Engineer: The target is a bacterial plasmid stabilization protein. Its site combines a strand near the N-terminus with a helical surface, and the binder is a nanobody, numbered sequentially along its chain.

Target: MAYQIEITPTALEALKAPTDRRTRNMIIRRIDALDKEPEKQGKPLRGWLAGFMSIRAAGQRYRVVFRIETDKKLVSVYMVGIRKEGSRRDVYALAARLVQRGLL

Starting binder: QVQLQESGGGLVQAGGSLRLSCAASGSIESIIAMGWYRQAPGKEREFVAGIIGPNIKLYADSVKGRFTISRDNAKNTVYLQMNSLKPEDTAVYYCAVVGEGSDPLLNLLKGRPSYWGQGTQVTVSS

Predicted starting complex, target first:
């Protein structure tokens, strides 16, 4: 049975940011593929993001941060953004700050 | 050409439930996203919930946890299950679809669908 996929308001705002419709659609298609065996597709995150997973999207630059609720057959997408290691605008840095503030 | 037929609206007391349906017919193979909007008296029409492709569901903050969108592909029908209704949910609810060759996420969120339904009234009394 396939997983249902929900995109949280925070992730929705992030998905509006790419100006290129092709990039946005590539990310959406990658998210749509999480309906089958999402636990095997991504990597678990650590630290402040423990309990979240991530996948690559739109080539190597984008990451999708999500959580799996196996009991509900639900994937929730919490953040989408560019991987910029060391930057304040890095997707994992942004997601971690939101978790620290209780906004994820 | 796509025709949308909404049903399931009505009067319900606060805390109650309603299920809206929207059946699509016509050139339905071009539909890639479907959604629900609502418009209360004196307010702008606002996004409520949507489905993109087969699996992706979107909800406005005001309804998340209370409303559930679903799709019956065999009937080309989208549903909105509305639980724990509040007087603030009183509005005309509109079904809408987004066609091929578009930006389905932005078109849904910005209220730019390809086709609109005629709307169904939902009234939640205290």

Analyst: None of these binders has been made or assayed, so all structures and outcomes are computed. Initially, the binder's CDR2 pairs with the target strand and rests Ile56 in a hydrophobic patch. CDR3 lays leucines against the helical surface, and its Asp103 forms a salt bridge with target Arg24.

Engineer: How would you characterise the first trial, binder Pro104 to Leu?

Analyst: Improved binding is predicted. Proline at this CDR3 position only grazes target Asn25, whereas leucine packs against it and adds a backbone hydrogen bond, perhaps because the backbone is freer. Binder Ser102 also bonds to Asn25, and binder Ile52 reaches target Ile28, though some contacts around the strand disappear. Leu104 carries forward.

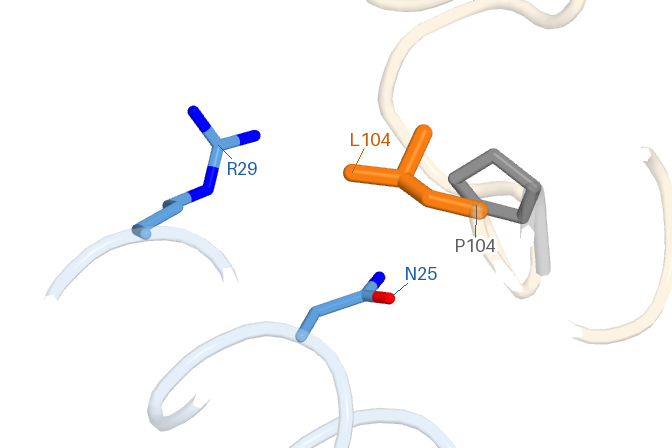
Pro104 to Leu, with the old side chain gray, the new one orange, and target Asn25 and Arg29 blue. These views use one predicted model apiece and draw its polar contacts as dashes; the text counts only contacts that most of the models share.

Engineer: Is Ile56 to Val, in CDR2, favourable or unfavourable?

Analyst: Neither; it is modelled as neutral against the running best. Valine loses target Ile28 but keeps Ile5, Ile7, Ile31 and Asp32, apparently enough of the patch. Ile56 stays.

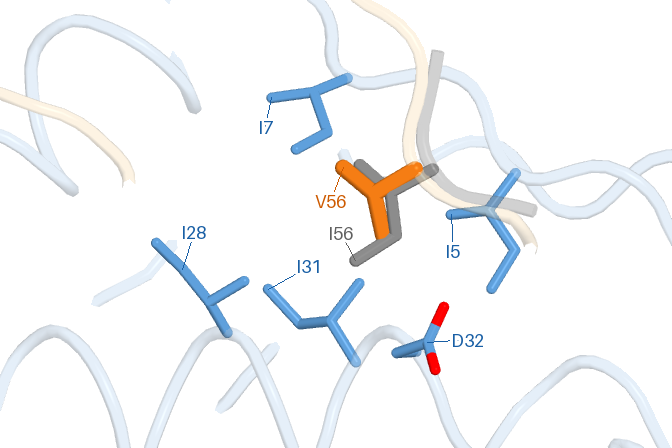
Ile56 to Val, with target Ile5, Ile7, Ile28, Ile31 and Asp32.

Engineer: I only have budget for improvements. Does Lys57 to Thr qualify?

Analyst: It doesn't; predicted binding is flat. This CDR2 residue bonds to target Ile5 backbone to backbone, which threonine also does.

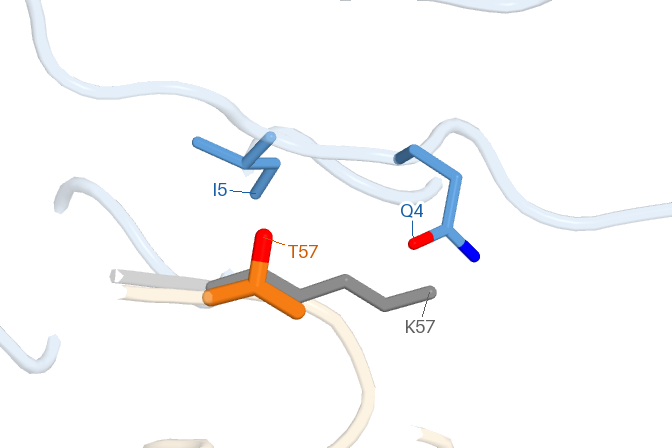
Lys57 to Thr, with target Gln4 and Ile5.

Engineer: Does Ser102 to Arg, in CDR3, push affinity up or down?

Analyst: Neither direction, by prediction. The backbone hydrogen bond to target Asn25 persists, and arginine finds no new partner.

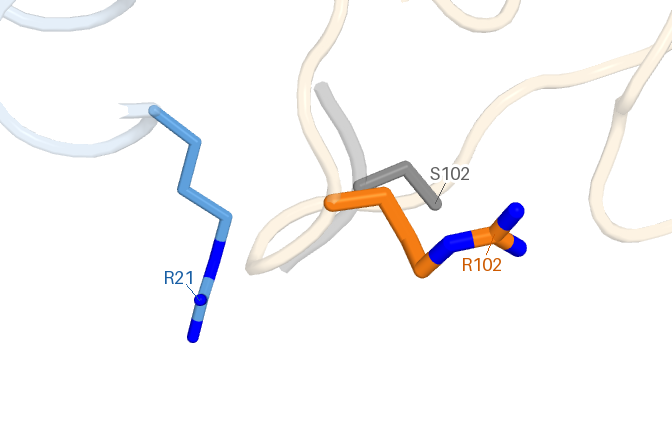
Ser102 to Arg, with target Arg21.

Engineer: What happens to affinity with Asn55 to Ile, in CDR2?

Analyst: Predicted affinity falls. Isoleucine still touches target Ile5 and Asp35 but loses the hydrogen bonds to both, and binder Leu58 leaves target Ile7. A bulky, branched side chain may disturb the strand pairing.

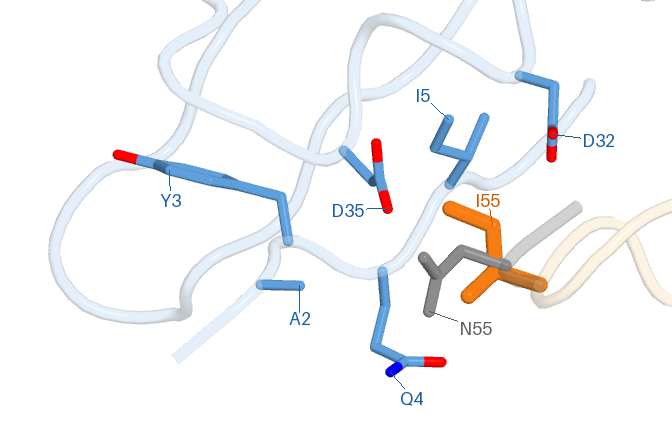
Asn55 to Ile, with target residues including Ile5, Asp32 and Asp35.

Engineer: Characterise the outcome of Leu109 to Pro, in CDR3.

Analyst: Impaired binding is expected. Leucine rests on target Leu12, while proline makes no lasting contact and may distort the loop. Binder Asn55 also loses target Asp35, and gains along the strand apparently don't compensate.

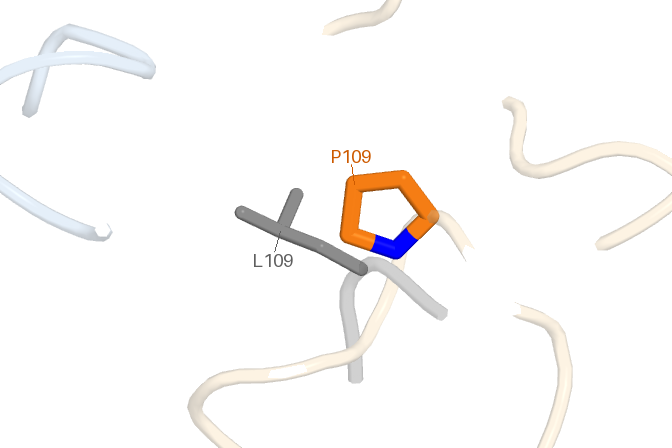
Leu109 to Pro, with the old binder overlaid on the new pose and no target residue near enough to draw.

Engineer: Is Ile56 to Thr favourable?

Analyst: It is predicted to be unfavourable. Threonine keeps target Ile5 and Ile7 and hydrogen-bonds to Asp32, but loses Ile28 and Ile31. Since similarly sized valine is tolerated, polarity in this hydrophobic patch is the likely problem.

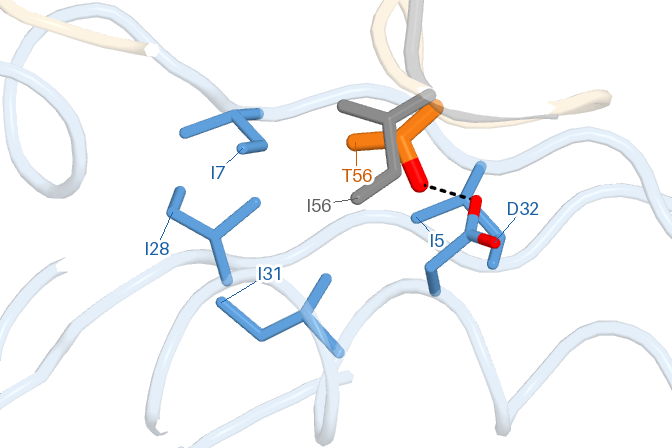
Ile56 to Thr, with target Ile5, Ile7, Ile28, Ile31 and Asp32.

Engineer: Does Asp103 to Pro, in CDR3, earn a place in my budget?

Analyst: It doesn't; computed binding goes down. Aspartate lies against target Arg21 and Arg24 and pairs with the latter's charge. Proline merely brushes Arg24, and the binder shifts. Both the lost salt bridge and a constrained backbone could contribute.

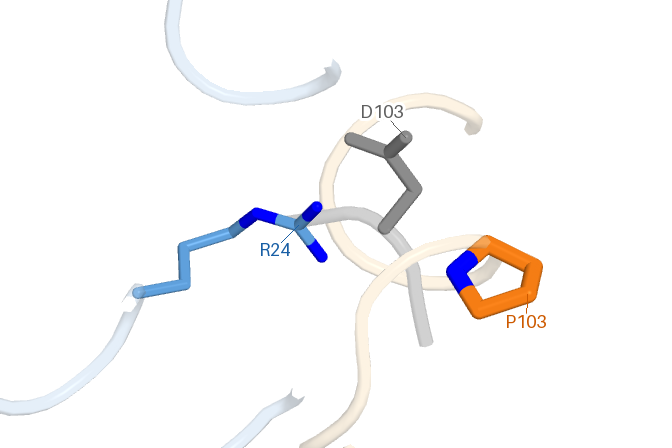
Asp103 to Pro, with target Arg24 and the old binder overlaid on the new pose.

Engineer: Which way does Gly53 to Asp, in CDR2, push affinity?

Analyst: Far down, in the prediction. Either residue scarcely meets target Asp32, so the contacts don't explain the drop. Charge repulsion or a backbone shape that needs glycine is possible.

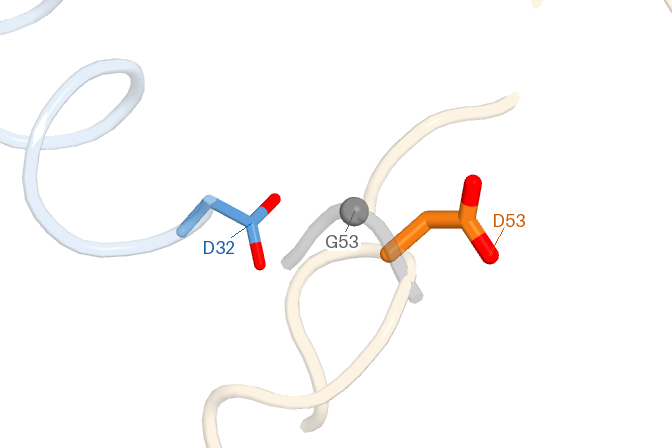
Gly53 to Asp, with target Asp32.

Engineer: What happens when Leu105 to Val enters CDR3?

Analyst: Modelled affinity falls. Leucine spans target Leu12, Leu15 and Arg24, while valine touches only Ile28. It is probably too short to fill this space.

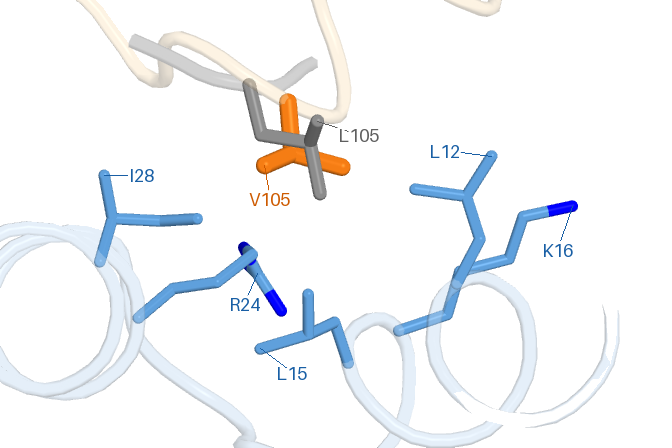
Leu105 to Val, with target Leu12, Leu15, Lys16, Arg24 and Ile28.

Engineer: And how would you characterise Leu105 to Met?

Analyst: Impaired binding is predicted. Methionine keeps target Leu12 and Leu15 but trades Arg24 for Ile28. Together with valine, this suggests that leucine's shape matters beyond its hydrophobicity.

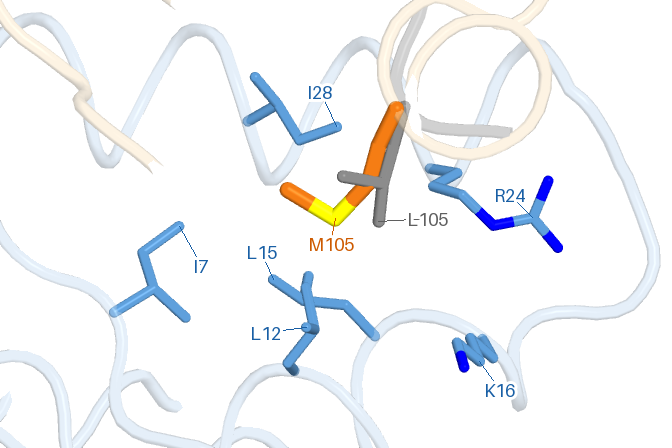
Leu105 to Met, with target residues including Leu12, Leu15, Arg24 and Ile28.

Engineer: Is Ile52 to Ser, in CDR2, favourable or unfavourable?

Analyst: Strongly unfavourable, as computed. Isoleucine sits against target Ile28, but the serine variant cannot be placed reliably, so its contacts are unknown. The hydrophobic side chain may support the loop as well as the interface.

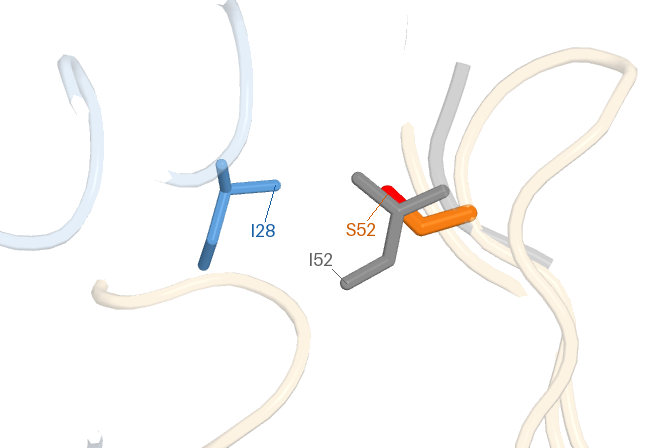
Ile52 to Ser, with target Ile28.

Engineer: Does Pro54 to Arg, also in CDR2, qualify for my budget?

Analyst: It qualifies; predicted binding goes up. Proline simply leans on target Asp32, whereas arginine makes a backbone hydrogen bond to it and a salt bridge with target Asp35. These seem to outweigh the nearby positive charge of target Lys36 and binder Ile52 losing target Ile28. Arg54 joins Leu104 in the running best.

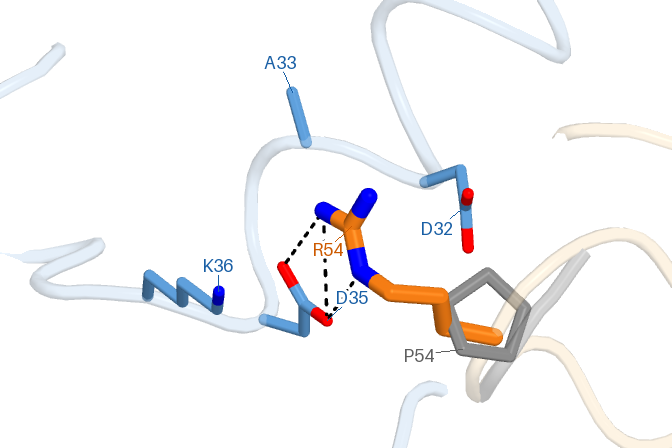
Pro54 to Arg, with target Asp32, Ala33, Asp35 and Lys36.

Engineer: On that background, does Ser102 to Gln move affinity up or down?

Analyst: Neither, the prediction suggests. Glutamine keeps the backbone bond to target Asn25, as arginine does, so this side chain seems to matter little.

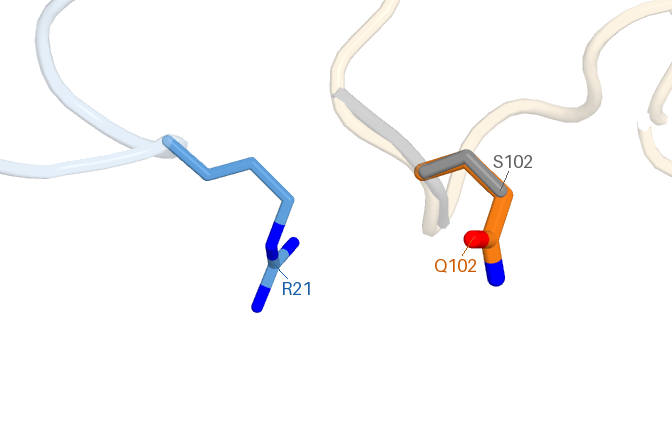
Ser102 to Gln, with target Arg21.

Engineer: What does Ile56 to Tyr do to affinity?

Analyst: Predicted affinity falls sharply. Tyrosine keeps target Ile7 and reaches Leu15, but abandons Ile5, Ile31 and Asp32. Binder Lys57 also loses its backbone bond to target Ile5. The ring is probably too large for the patch and pries the strands apart.

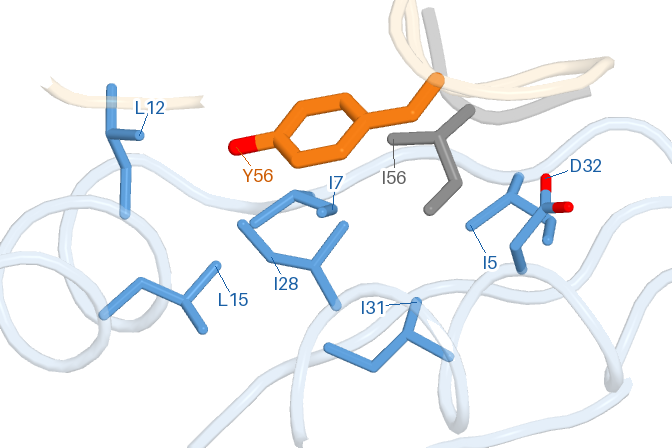
Ile56 to Tyr, with target residues including Ile5, Ile7, Leu15, Ile31 and Asp32.

Engineer: Characterise Ile56 to Val, now with Arg54 present.

Analyst: Unchanged binding is expected. Valine touches the same target residues as isoleucine here, Ile5, Ile7, Ile31 and Asp32, consistent with a compact hydrophobic group being sufficient. The running best keeps Ile56.

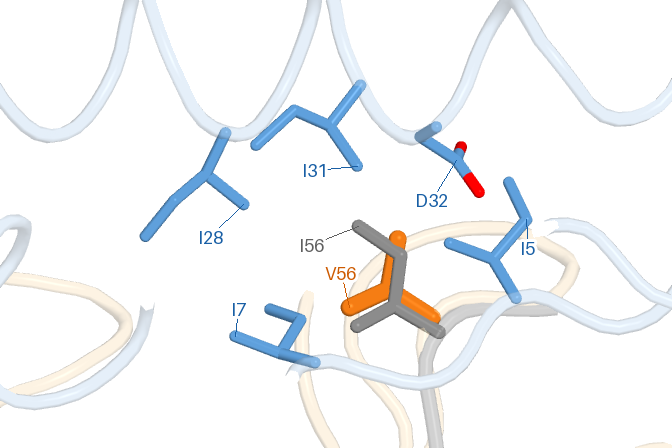
Ile56 to Val, with target Ile5, Ile7, Ile28, Ile31 and Asp32.

Engineer: Is Asn55 to Ala favourable or unfavourable?

Analyst: Favourable, by prediction. Alanine gives up contact with target Tyr3 and the hydrogen bond to Asp35, but keeps the backbone bonds to Ile5 and Asp32 and nestles against Ile5 and Asp35. Binder Ile52 and Ile56 both regain target Ile28. Given isoleucine's result here, a small side chain probably lets CDR2 seat better. Ala55 is kept.

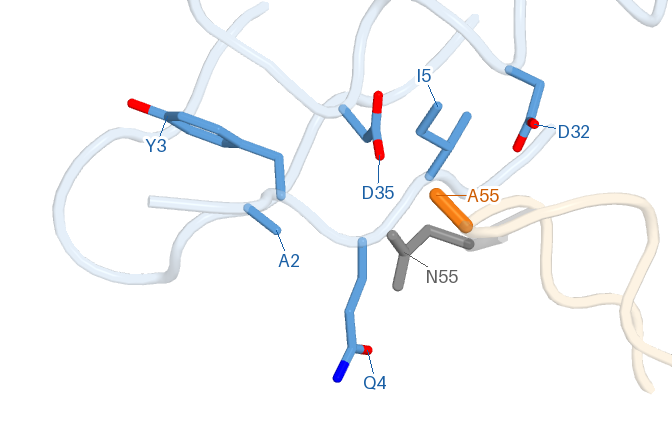
Asn55 to Ala, with target residues including Tyr3, Ile5, Asp32 and Asp35.

Engineer: Which design is best overall?

Analyst: The one combining the mutations Pro54 to Arg, Asn55 to Ala and Pro104 to Leu. It is predicted to bind far better than the start, with a confidently modelled interface.

Final binder: QVQLQESGGGLVQAGGSLRLSCAASGSIESIIAMGWYRQAPGKEREFVAGIIGRAIKLYADSVKGRFTISRDNAKNTVYLQMNSLKPEDTAVYYCAVVGEGSDLLLNLLKGRPSYWGQGTQVTVSS

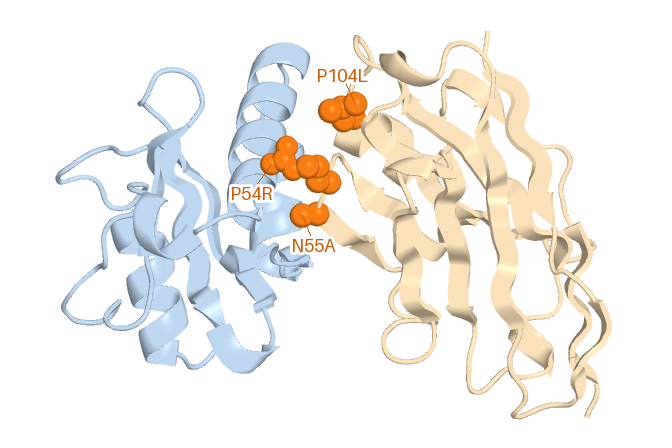
The final complex, with the target pale blue, the binder pale orange and the changed side chains as orange spheres.

Engineer: So what does this target want from a binder?

Analyst: In CDR2, the predictions favour backbone pairing with target Ile5 through binder positions 55 and 57, with small alanine at 55. They prefer isoleucine or valine at 56 for the hydrophobic patch, isoleucine at 52, glycine at 53, and arginine at 54 facing target Asp35.

In CDR3, they favour aspartate at 103 for target Arg24, leucine at 104 against target Asn25, and leucines at 105 and 109 around target Leu12. Binder positions 57 and 102 tolerate the substitutions tried, without gain.

They argue most strongly against serine at 52, aspartate at 53 and tyrosine at 56. They also disfavour isoleucine at 55, polar threonine at 56, valine or methionine at 105, and proline at 103 or 109.